The target was small ribosomal subunit protein bS6 from Cyanobacteriota.

Target sequence: MTNTYEMMFVLRPDLTQEQVNGQMRKYRDFLKENGAEKVSLEVWGKRRLAYPIQKFQEGIYILTYYTGDGSQVASIERDMRLGEEVLRYLTIKLDSDFDFEEKDIPSAPSTASESPIELPTPAAADSSPTEESSEEEVEVEETETPVEA

Starting nanobody: EVQLVESGGGLVQPGGSLRLSCAASGFSFSISAMSWVRQAPGKGLEWVATIKAGDGTTYYVDSVKGRFTISRDNAKKSLYLQMNSLRAEDTAVYYCARLPNIAIPLGNLGGYFHRGQGTLVTVSS

The two are predicted to dock like this:
Amino acid sequence: MTNTYEMMFVLRPDLTQEQVNGQMRKYRDFLKENGAEKVSLEVWGKRRLAYPIQKFQEGIYILTYYTGDGSQVASIERDMRLGEEVLRYLTIKLDSDFDFEEKDIPSAPSTASESPIELPTPAAADSSPTEESSEEEVEVEETETPVEA
Amino acid sequence: EVQLVESGGGLVQPGGSLRLSCAASGFSFSISAMSWVRQAPGKGLEWVATIKAGDGTTYYVDSVKGRFTISRDNAKKSLYLQMNSLRAEDTAVYYCARLPNIAIPLGNLGGYFHRGQGTLVTVSS
């Protein structure tokens, strides 16, 4: 049975645009090689971490959607855990049969620019980022839940 | 680029109604959870309502239940908030917000959403 999965993973904040794109291509290709038919990756934004990870105070959040039978989840998370660039990851299963567009990831830089990415700004300089909904360490449920959602 | 453009705000008397709209582009709307959040003058952001992708299940903060209705039109990539029986405490800038679905069971993820510039709703006393 084919389901749609949503994964958020967090990259080190000190990566260049090309390195971010390379990580996105790596995991896109990994998912496709492991049977995913559609894969979309999108830079969500550079955001402050609820607590430091490996001395980093921020991370680059990548929102990912892919279709598969679920066997991909453990494989990609294992690969991410071994990578030095990925600080954190979470995956949930969505209801089946969502329509989503695959986003293009630049195959090669069309300009040899080292300029930092202009990442989306956090939603607001507001007060309550959370009530600890995601503050936990990684050790929680691996596929978090909104299981039914 | 993700874009969210809110509209429909204005000045209304207590007990009145307004309908807010949000035009979305730059992302796959139909798979995204969508919310309205608001910010009263001098206050932090307050979550108002969420509508899930898929079955369209809706959630509301207690203070607006029975008065506000969130809805979406995936074909038009639009989100709506019908606000009835407005009260002075509903005065705020209202923002259309895109959320990852992983945020819904965790409740408030104040810093994990994209939002637009907002539309001002003033309920005069």
């Amino acid at each position: 049975m084919t389901n749609t999965y949503e994964m958020m993973f967090v990259l080190r904040p000190d990566l260049t645009q090309e390195q971010v794109n390379g990580q996105m291509r790596k995991y896109r290709d990994f998912l496709k090689e492991n049977g995913a038919e559609k894969v979309s990756l999108e830079v969500w934004g550079k955001r402050r971490l609820a607590y430091p990870i490996q001395k980093f105070q921020e991370g680059i959040y990548i929102l990912t959607y892919y279709t598969g039978d679920g066997s991909q989840v453990a494989s990609i998370e294992r690969d991410m855990r071994l990578g030095e660039e990925v600080l954190r990851y979470l995956t949930i299963k969505l209801d089946s049969d969502f329509d989503f567009e695959e986003k293009d990831i630049p195959s090669a830089p069309s300009t040899a620019s080292e300029s930092p990415i202009e990442l989306p700004t956090p939603a607001a300089a507001d007060s309550s980022p959370t009530e600890e909904s995601s503050e936990e360490e990684v050790e929680v449920e691996e596929t978090e839940t909104p299981v039914e959602a | 680029e993700v874009q969210l453009v809110e509209s429909g705000g204005g000045l209304v008397q207590p007990g009145g109604s307004l309908r807010l709209s949000c035009a979305a582009s730059g992302f796959s709307f139909s798979i995204s959870a969508m919310s309205w959040v608001r910010q009263a003058p001098g206050k932090g952001l307050e979550w108002v309502a969420t509508i899930k992708a898929g079955d369209g299940t809706t959630y509301y903060v207690d203070s607006v239940k029975g008065r506000f209705t969130i809805s979406r039109d995936n074909a038009k990539k639009s989100l709506y908030l019908q606000m009835n029986s407005l009260r002075a405490e509903d005065t705020a800038v209202y923002y259309c917000a895109r959320l990852p679905n992983i945020a819904i069971p965790l409740g408030n993820l104040g810093g994990y959403f994209h939002r637009g510039q907002g539309t001002l709703v003033t309920v005069s006393s």

All structures and binding effects here came from computation, not from experiment.

The first design combined Lys52Trp in CDR2 with His114Ile in CDR3 (numbered sequentially along the chain). Lys52 had no stable partner, while His114 lay against the target's Trp44 and hydrogen-bonded to its backbone. The pair was far inferior to the start by the score. No reliable pose emerged. Isoleucine's side chain cannot make that hydrogen bond, a plausible cause, although the bulky tryptophan could also have been responsible.

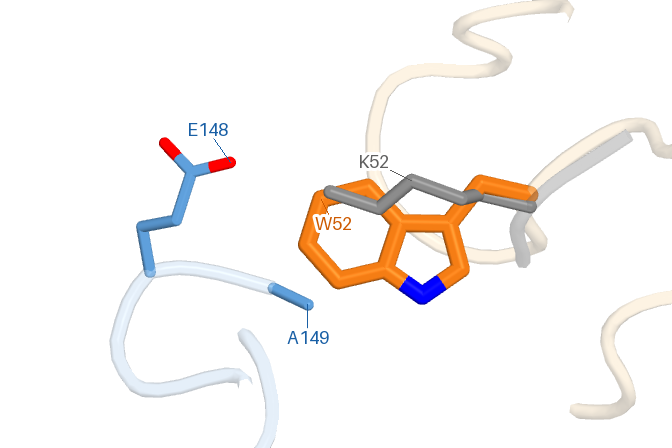
Lys52Trp overlaid on the earlier pose near target Glu148 and Ala149, with the old side chain gray, the new one orange and target residues blue. Each close-up shows one of several predicted models, with close polar atoms joined by dashes; the text follows the consensus of the predictions, so the two can differ.

Next came Ser30Trp in CDR1 with Leu109Thr in CDR3. Ser30 grazed target Phe98 and Asp99, and Leu109 had no consistent contact. This design was also far inferior by the score, leaving the start as the running best. It could not be placed with confidence, so crowding by tryptophan was only a guess at the cause.

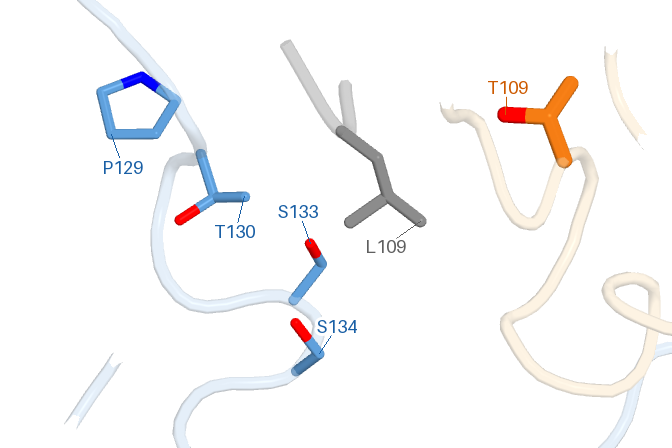
Leu109Thr overlaid on the earlier pose, with target Pro129, Thr130, Ser133 and Ser134.

Gly26Tyr replaced a CDR1 glycine whose backbone hydrogen-bonded to target Lys103. By the score it was about level with the start, and it was not kept. The pose shifted and the tyrosine only brushed Lys103, suggesting that neither the bond nor the ring counted for much.

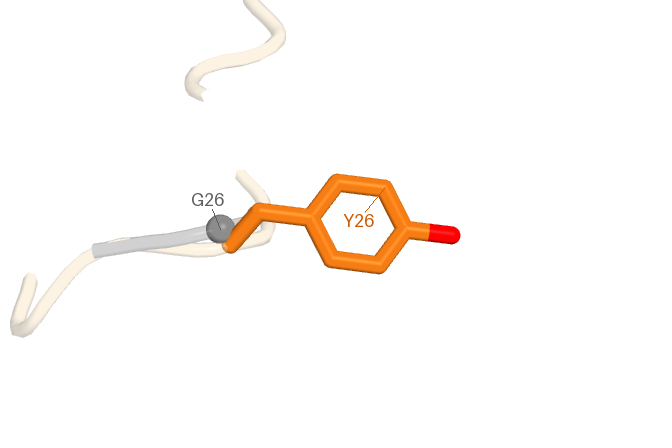
Gly26Tyr, with no target residue near enough to draw.

Phe113Asp put an acid in CDR3 where phenylalanine had lightly touched target Trp44 and Arg47. It was superior by the score and became the running best. In a shifted pose, Asp113 formed a salt bridge with Arg47. A complementary charge probably served better there than an underused hydrophobic ring.

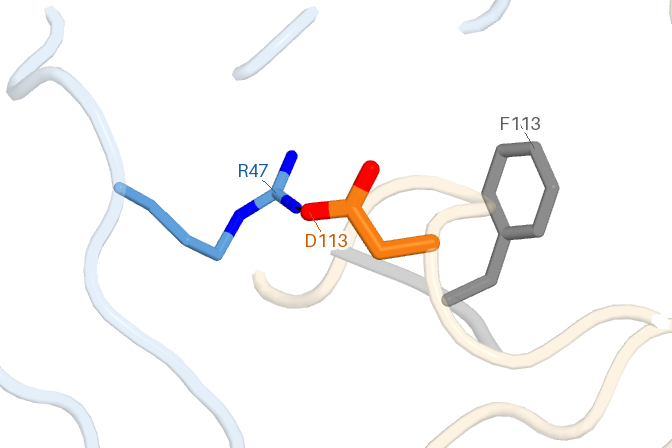
Phe113Asp beside target Arg47.

On that background, Gly110Glu changed a CDR3 residue in marginal contact with the same arginine. The result was comparable by the score, so glycine stayed. The pose moved and Glu110 hydrogen-bonded to Arg47 through its backbone. Such a bond needs no carboxylate, which may be why the extra acid brought no gain.

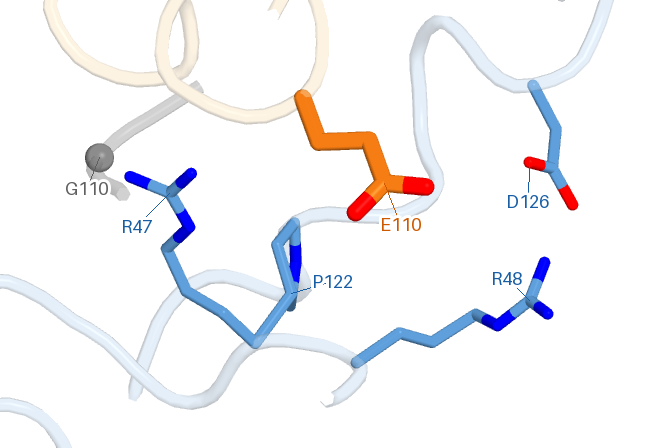
Gly110Glu with target Arg47, Arg48, Pro122 and Asp126.

Arg98Lys altered a CDR3 arginine that formed a salt bridge with target Glu42 and rested against Trp44. By the score, lysine was far inferior and was rejected. There was no trustworthy pose. Positive charge alone was apparently insufficient: arginine reaches farther, and its flat guanidinium group can pair with a carboxylate while lying against an aromatic ring.

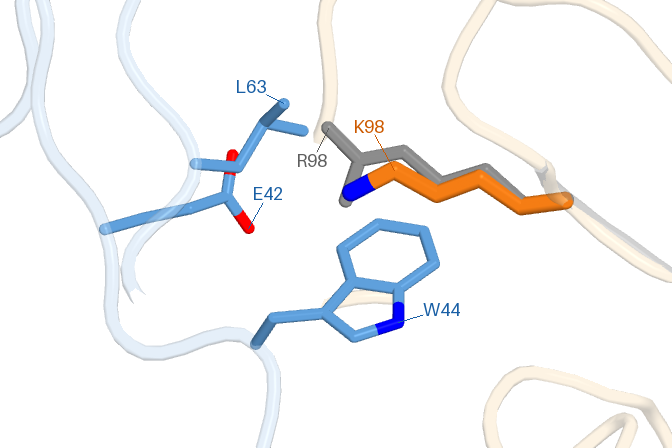
Arg98Lys overlaid on the earlier pose, with target Glu42, Trp44 and Leu63.

Leu99Trp and Asn101Leu were made together in CDR3. Leu99 skimmed target Trp44, whereas Asn101 hydrogen-bonded to Glu6 through both backbone and side chain and leaned on Leu94. The design proved far inferior to the running best by the score and gave no dependable pose. Leucine cannot replace an amide's hydrogen bonding, but the effect of that loss could not be separated from the added bulk at position 99.

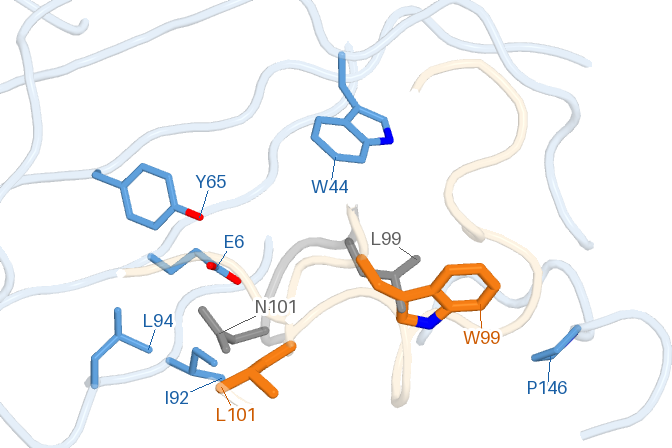
Asn101Leu and Leu99Trp overlaid on the earlier pose, with target residues including Glu6, Trp44, Tyr65 and Leu94.

Phe27Lys changed a CDR1 residue that had no lasting contact with the target. It was inferior by the score, so phenylalanine remained. Lys27 settled against target Asp99, Phe100 and Glu101, but the pose shifted and the binder's Ser28 lost both its packing on Phe100 and its hydrogen bond to the Glu101 backbone. Phe27 may have been holding the loop in shape for its neighbor.

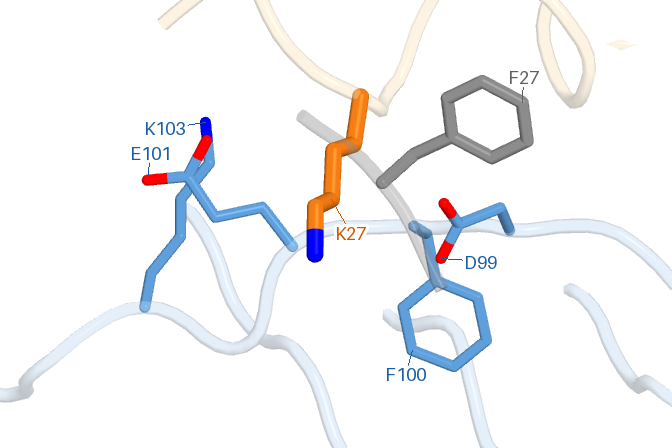
Phe27Lys with target Asp99, Phe100, Glu101 and Lys103.

In CDR3, Asn108Leu removed an amide that only just reached target Arg47. Inferior by the score, this design was dropped. In the shifted pose Leu108 grazed target Pro122, and the binder's Leu106 gained packing against target Leu90. These contacts did not explain the decline.

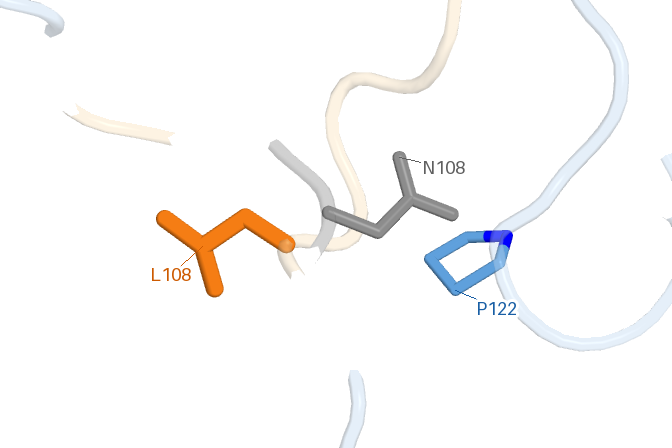
Asn108Leu near target Pro122.

Another design paired Arg98Ser with Asn108Phe, replacing the partner of target Glu42 and Trp44 along with the asparagine near Arg47. It was far inferior by the score and was discarded. No pose could be assigned confidently. Since both positions had fared poorly when changed alone, either could have contributed, though serine's inability to form the salt bridge was the obvious suspect.

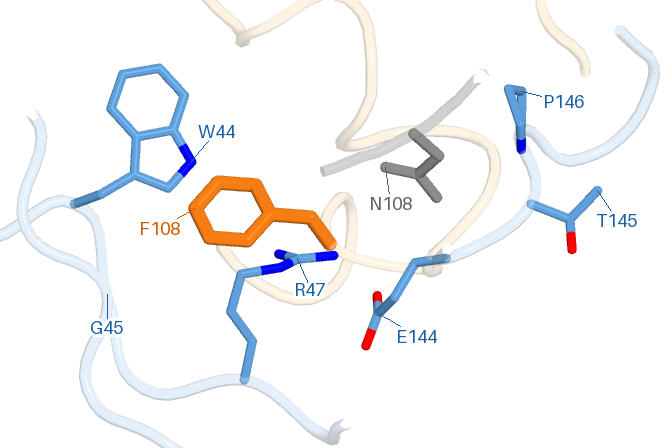
Asn108Phe overlaid on the earlier pose, with target residues including Trp44, Gly45 and Arg47.

Leu99Tyr and Pro100Asn changed adjacent CDR3 residues. Leu99 had slight contact with target Trp44, and Pro100 nestled against Met8, Trp44 and Leu63. The running best held, as the pair was far inferior by the score. The nanobody took a different pose, with Tyr99 lacking a steady partner and Asn100 hydrogen-bonding to Glu6 while still touching Trp44. Losing a rigid, nonpolar ring on a hydrophobic patch likely hurt, though the tyrosine may have shared the blame.

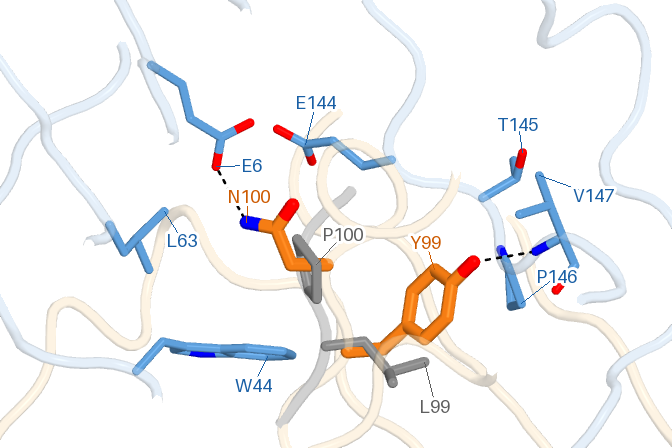
Pro100Asn and Leu99Tyr, with target residues including Glu6, Trp44 and Leu63.

Pro105Val replaced another CDR3 proline, which had no stable target contact in the running best. This substitution was superior by the score and was carried forward with Phe113Asp. Val105 merely brushed target Pro146 and Glu148, but as the pose shifted, the binder's Ile102 gained packing on target Met8, and Leu106 on target Leu90. The benefit seemed indirect, perhaps from freeing the backbone so that nearby hydrophobic residues could settle.

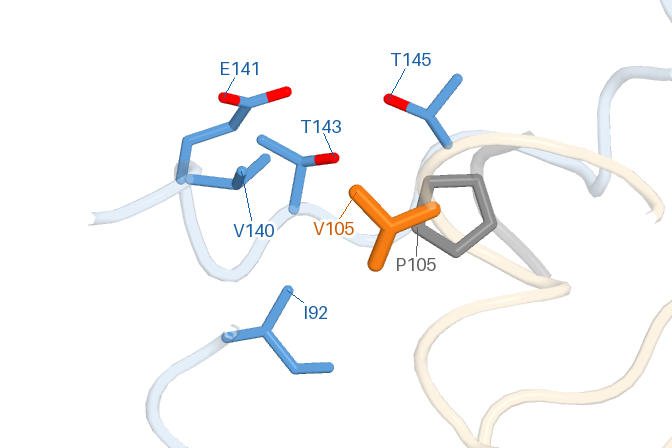
Pro105Val with target Ile92, Val140, Glu141, Thr143 and Thr145.

Next door, Ile104Asn exchanged a side chain that scarcely touched target Pro146. The design came out far inferior by the score, and isoleucine was retained. With the pose shifted, Asn104 met target Thr130 and hydrogen-bonded to the Glu131 backbone, while the binder's Val105 reached target Leu90. Those gains did not account for the result; possibly isoleucine helped organize the loop.

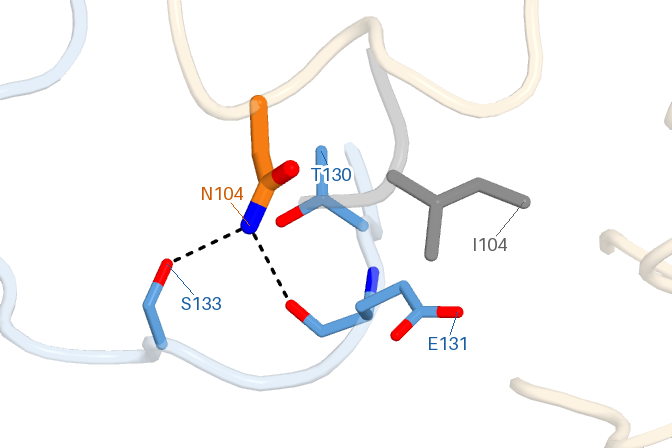
Ile104Asn with target Thr130, Glu131 and Ser133.

Ser32Phe in CDR1 was combined with Leu109Ile in CDR3. Ser32 had made glancing contact with target Tyr65, and Leu109 by now rested on Tyr61. By the score the pair was superior, and both joined the running best. In the adjusted pose, Phe32 packed against target Trp44, Leu63 and Tyr65, and Ile109 against Leu90. The binder's Pro100 regained target Leu63, and its Asp55 no longer sat near the like charge of target Asp95. Covering an aromatic patch with phenylalanine was an appealing explanation, but neither substitution was tested alone.

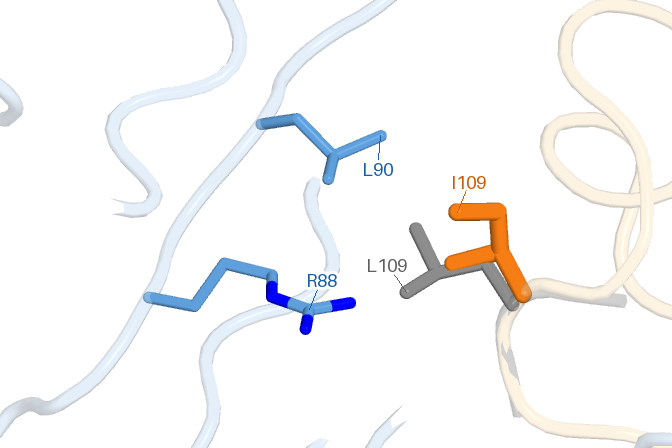
Leu109Ile with target Arg88 and Leu90.

Ile31Pro in CDR1 came with Tyr112His in CDR3. Ile31 sat among target Tyr65, Leu94, Phe98 and Phe100. Tyr112 lay on Leu119, hydrogen-bonded to the Pro120 backbone, and bonded to Arg47 through its own backbone. This design was far inferior by the score and was set aside. Of those partners, Pro31 kept only Tyr65 and Phe98, and His112 only Leu119. The shifted pose brought the binder's Ile109 onto target Tyr61, but broke Gly26's bond to Lys103 and put binder Asp55 and Asp113 near target Asp95 and Glu42, respectively. Lost contacts and charge repulsion probably both contributed.

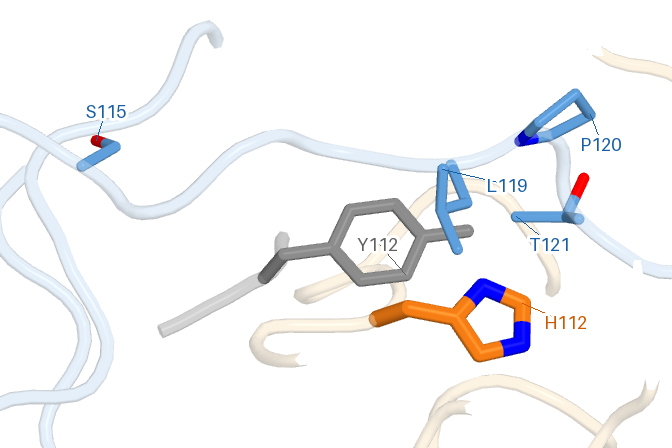
Tyr112His with target Ser115, Leu119, Pro120 and Thr121.

The overall best design carried Ser32Phe, Pro105Val, Leu109Ile and Phe113Asp. It was far superior to the start by the score, and its interface was predicted with confidence.

Final sequence: EVQLVESGGGLVQPGGSLRLSCAASGFSFSIFAMSWVRQAPGKGLEWVATIKAGDGTTYYVDSVKGRFTISRDNAKKSLYLQMNSLRAEDTAVYYCARLPNIAIVLGNIGGYDHRGQGTLVTVSS

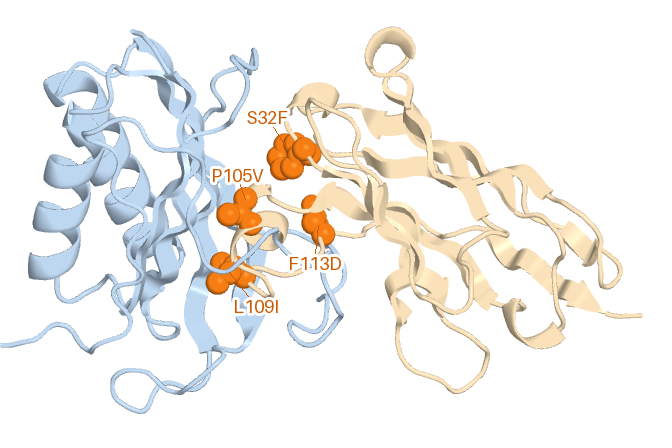
The final complex, with the target pale blue, the binder pale orange and side chains that differ from the start as orange spheres.

The predictions favored a binder that covered this target's hydrophobic strand surface. Ile31 and Phe32 supplied nonpolar bulk around target Tyr65, Pro100 fitted against Met8, Trp44 and Leu63, and Ile102, Leu106 and Ile109 gathered on target Leu90. The preferred polar contacts were arginine at 98 for target Glu42, asparagine at 101 for Glu6, and tyrosine at 112 for the Pro120 backbone, along with backbone bonds from binder residues 110 to 112 to target Trp44 and Arg47. Valine was preferred over proline at 105, and aspartate over phenylalanine at 113, although in the final model Asp113 packed on Trp44 without its earlier salt bridge.

The predictions argued against replacing Arg98, even with lysine, and against bringing binder acids near target Glu42 or Asp95. Changes at Ile31, Pro100, Asn101, Tyr112 and His114 were also disfavored, though only paired substitutions tested them. Phe27, Ile104 and Asn108 made little or no contact when they were changed, yet each replacement was inferior, so sparse contact did not make a position safe to alter.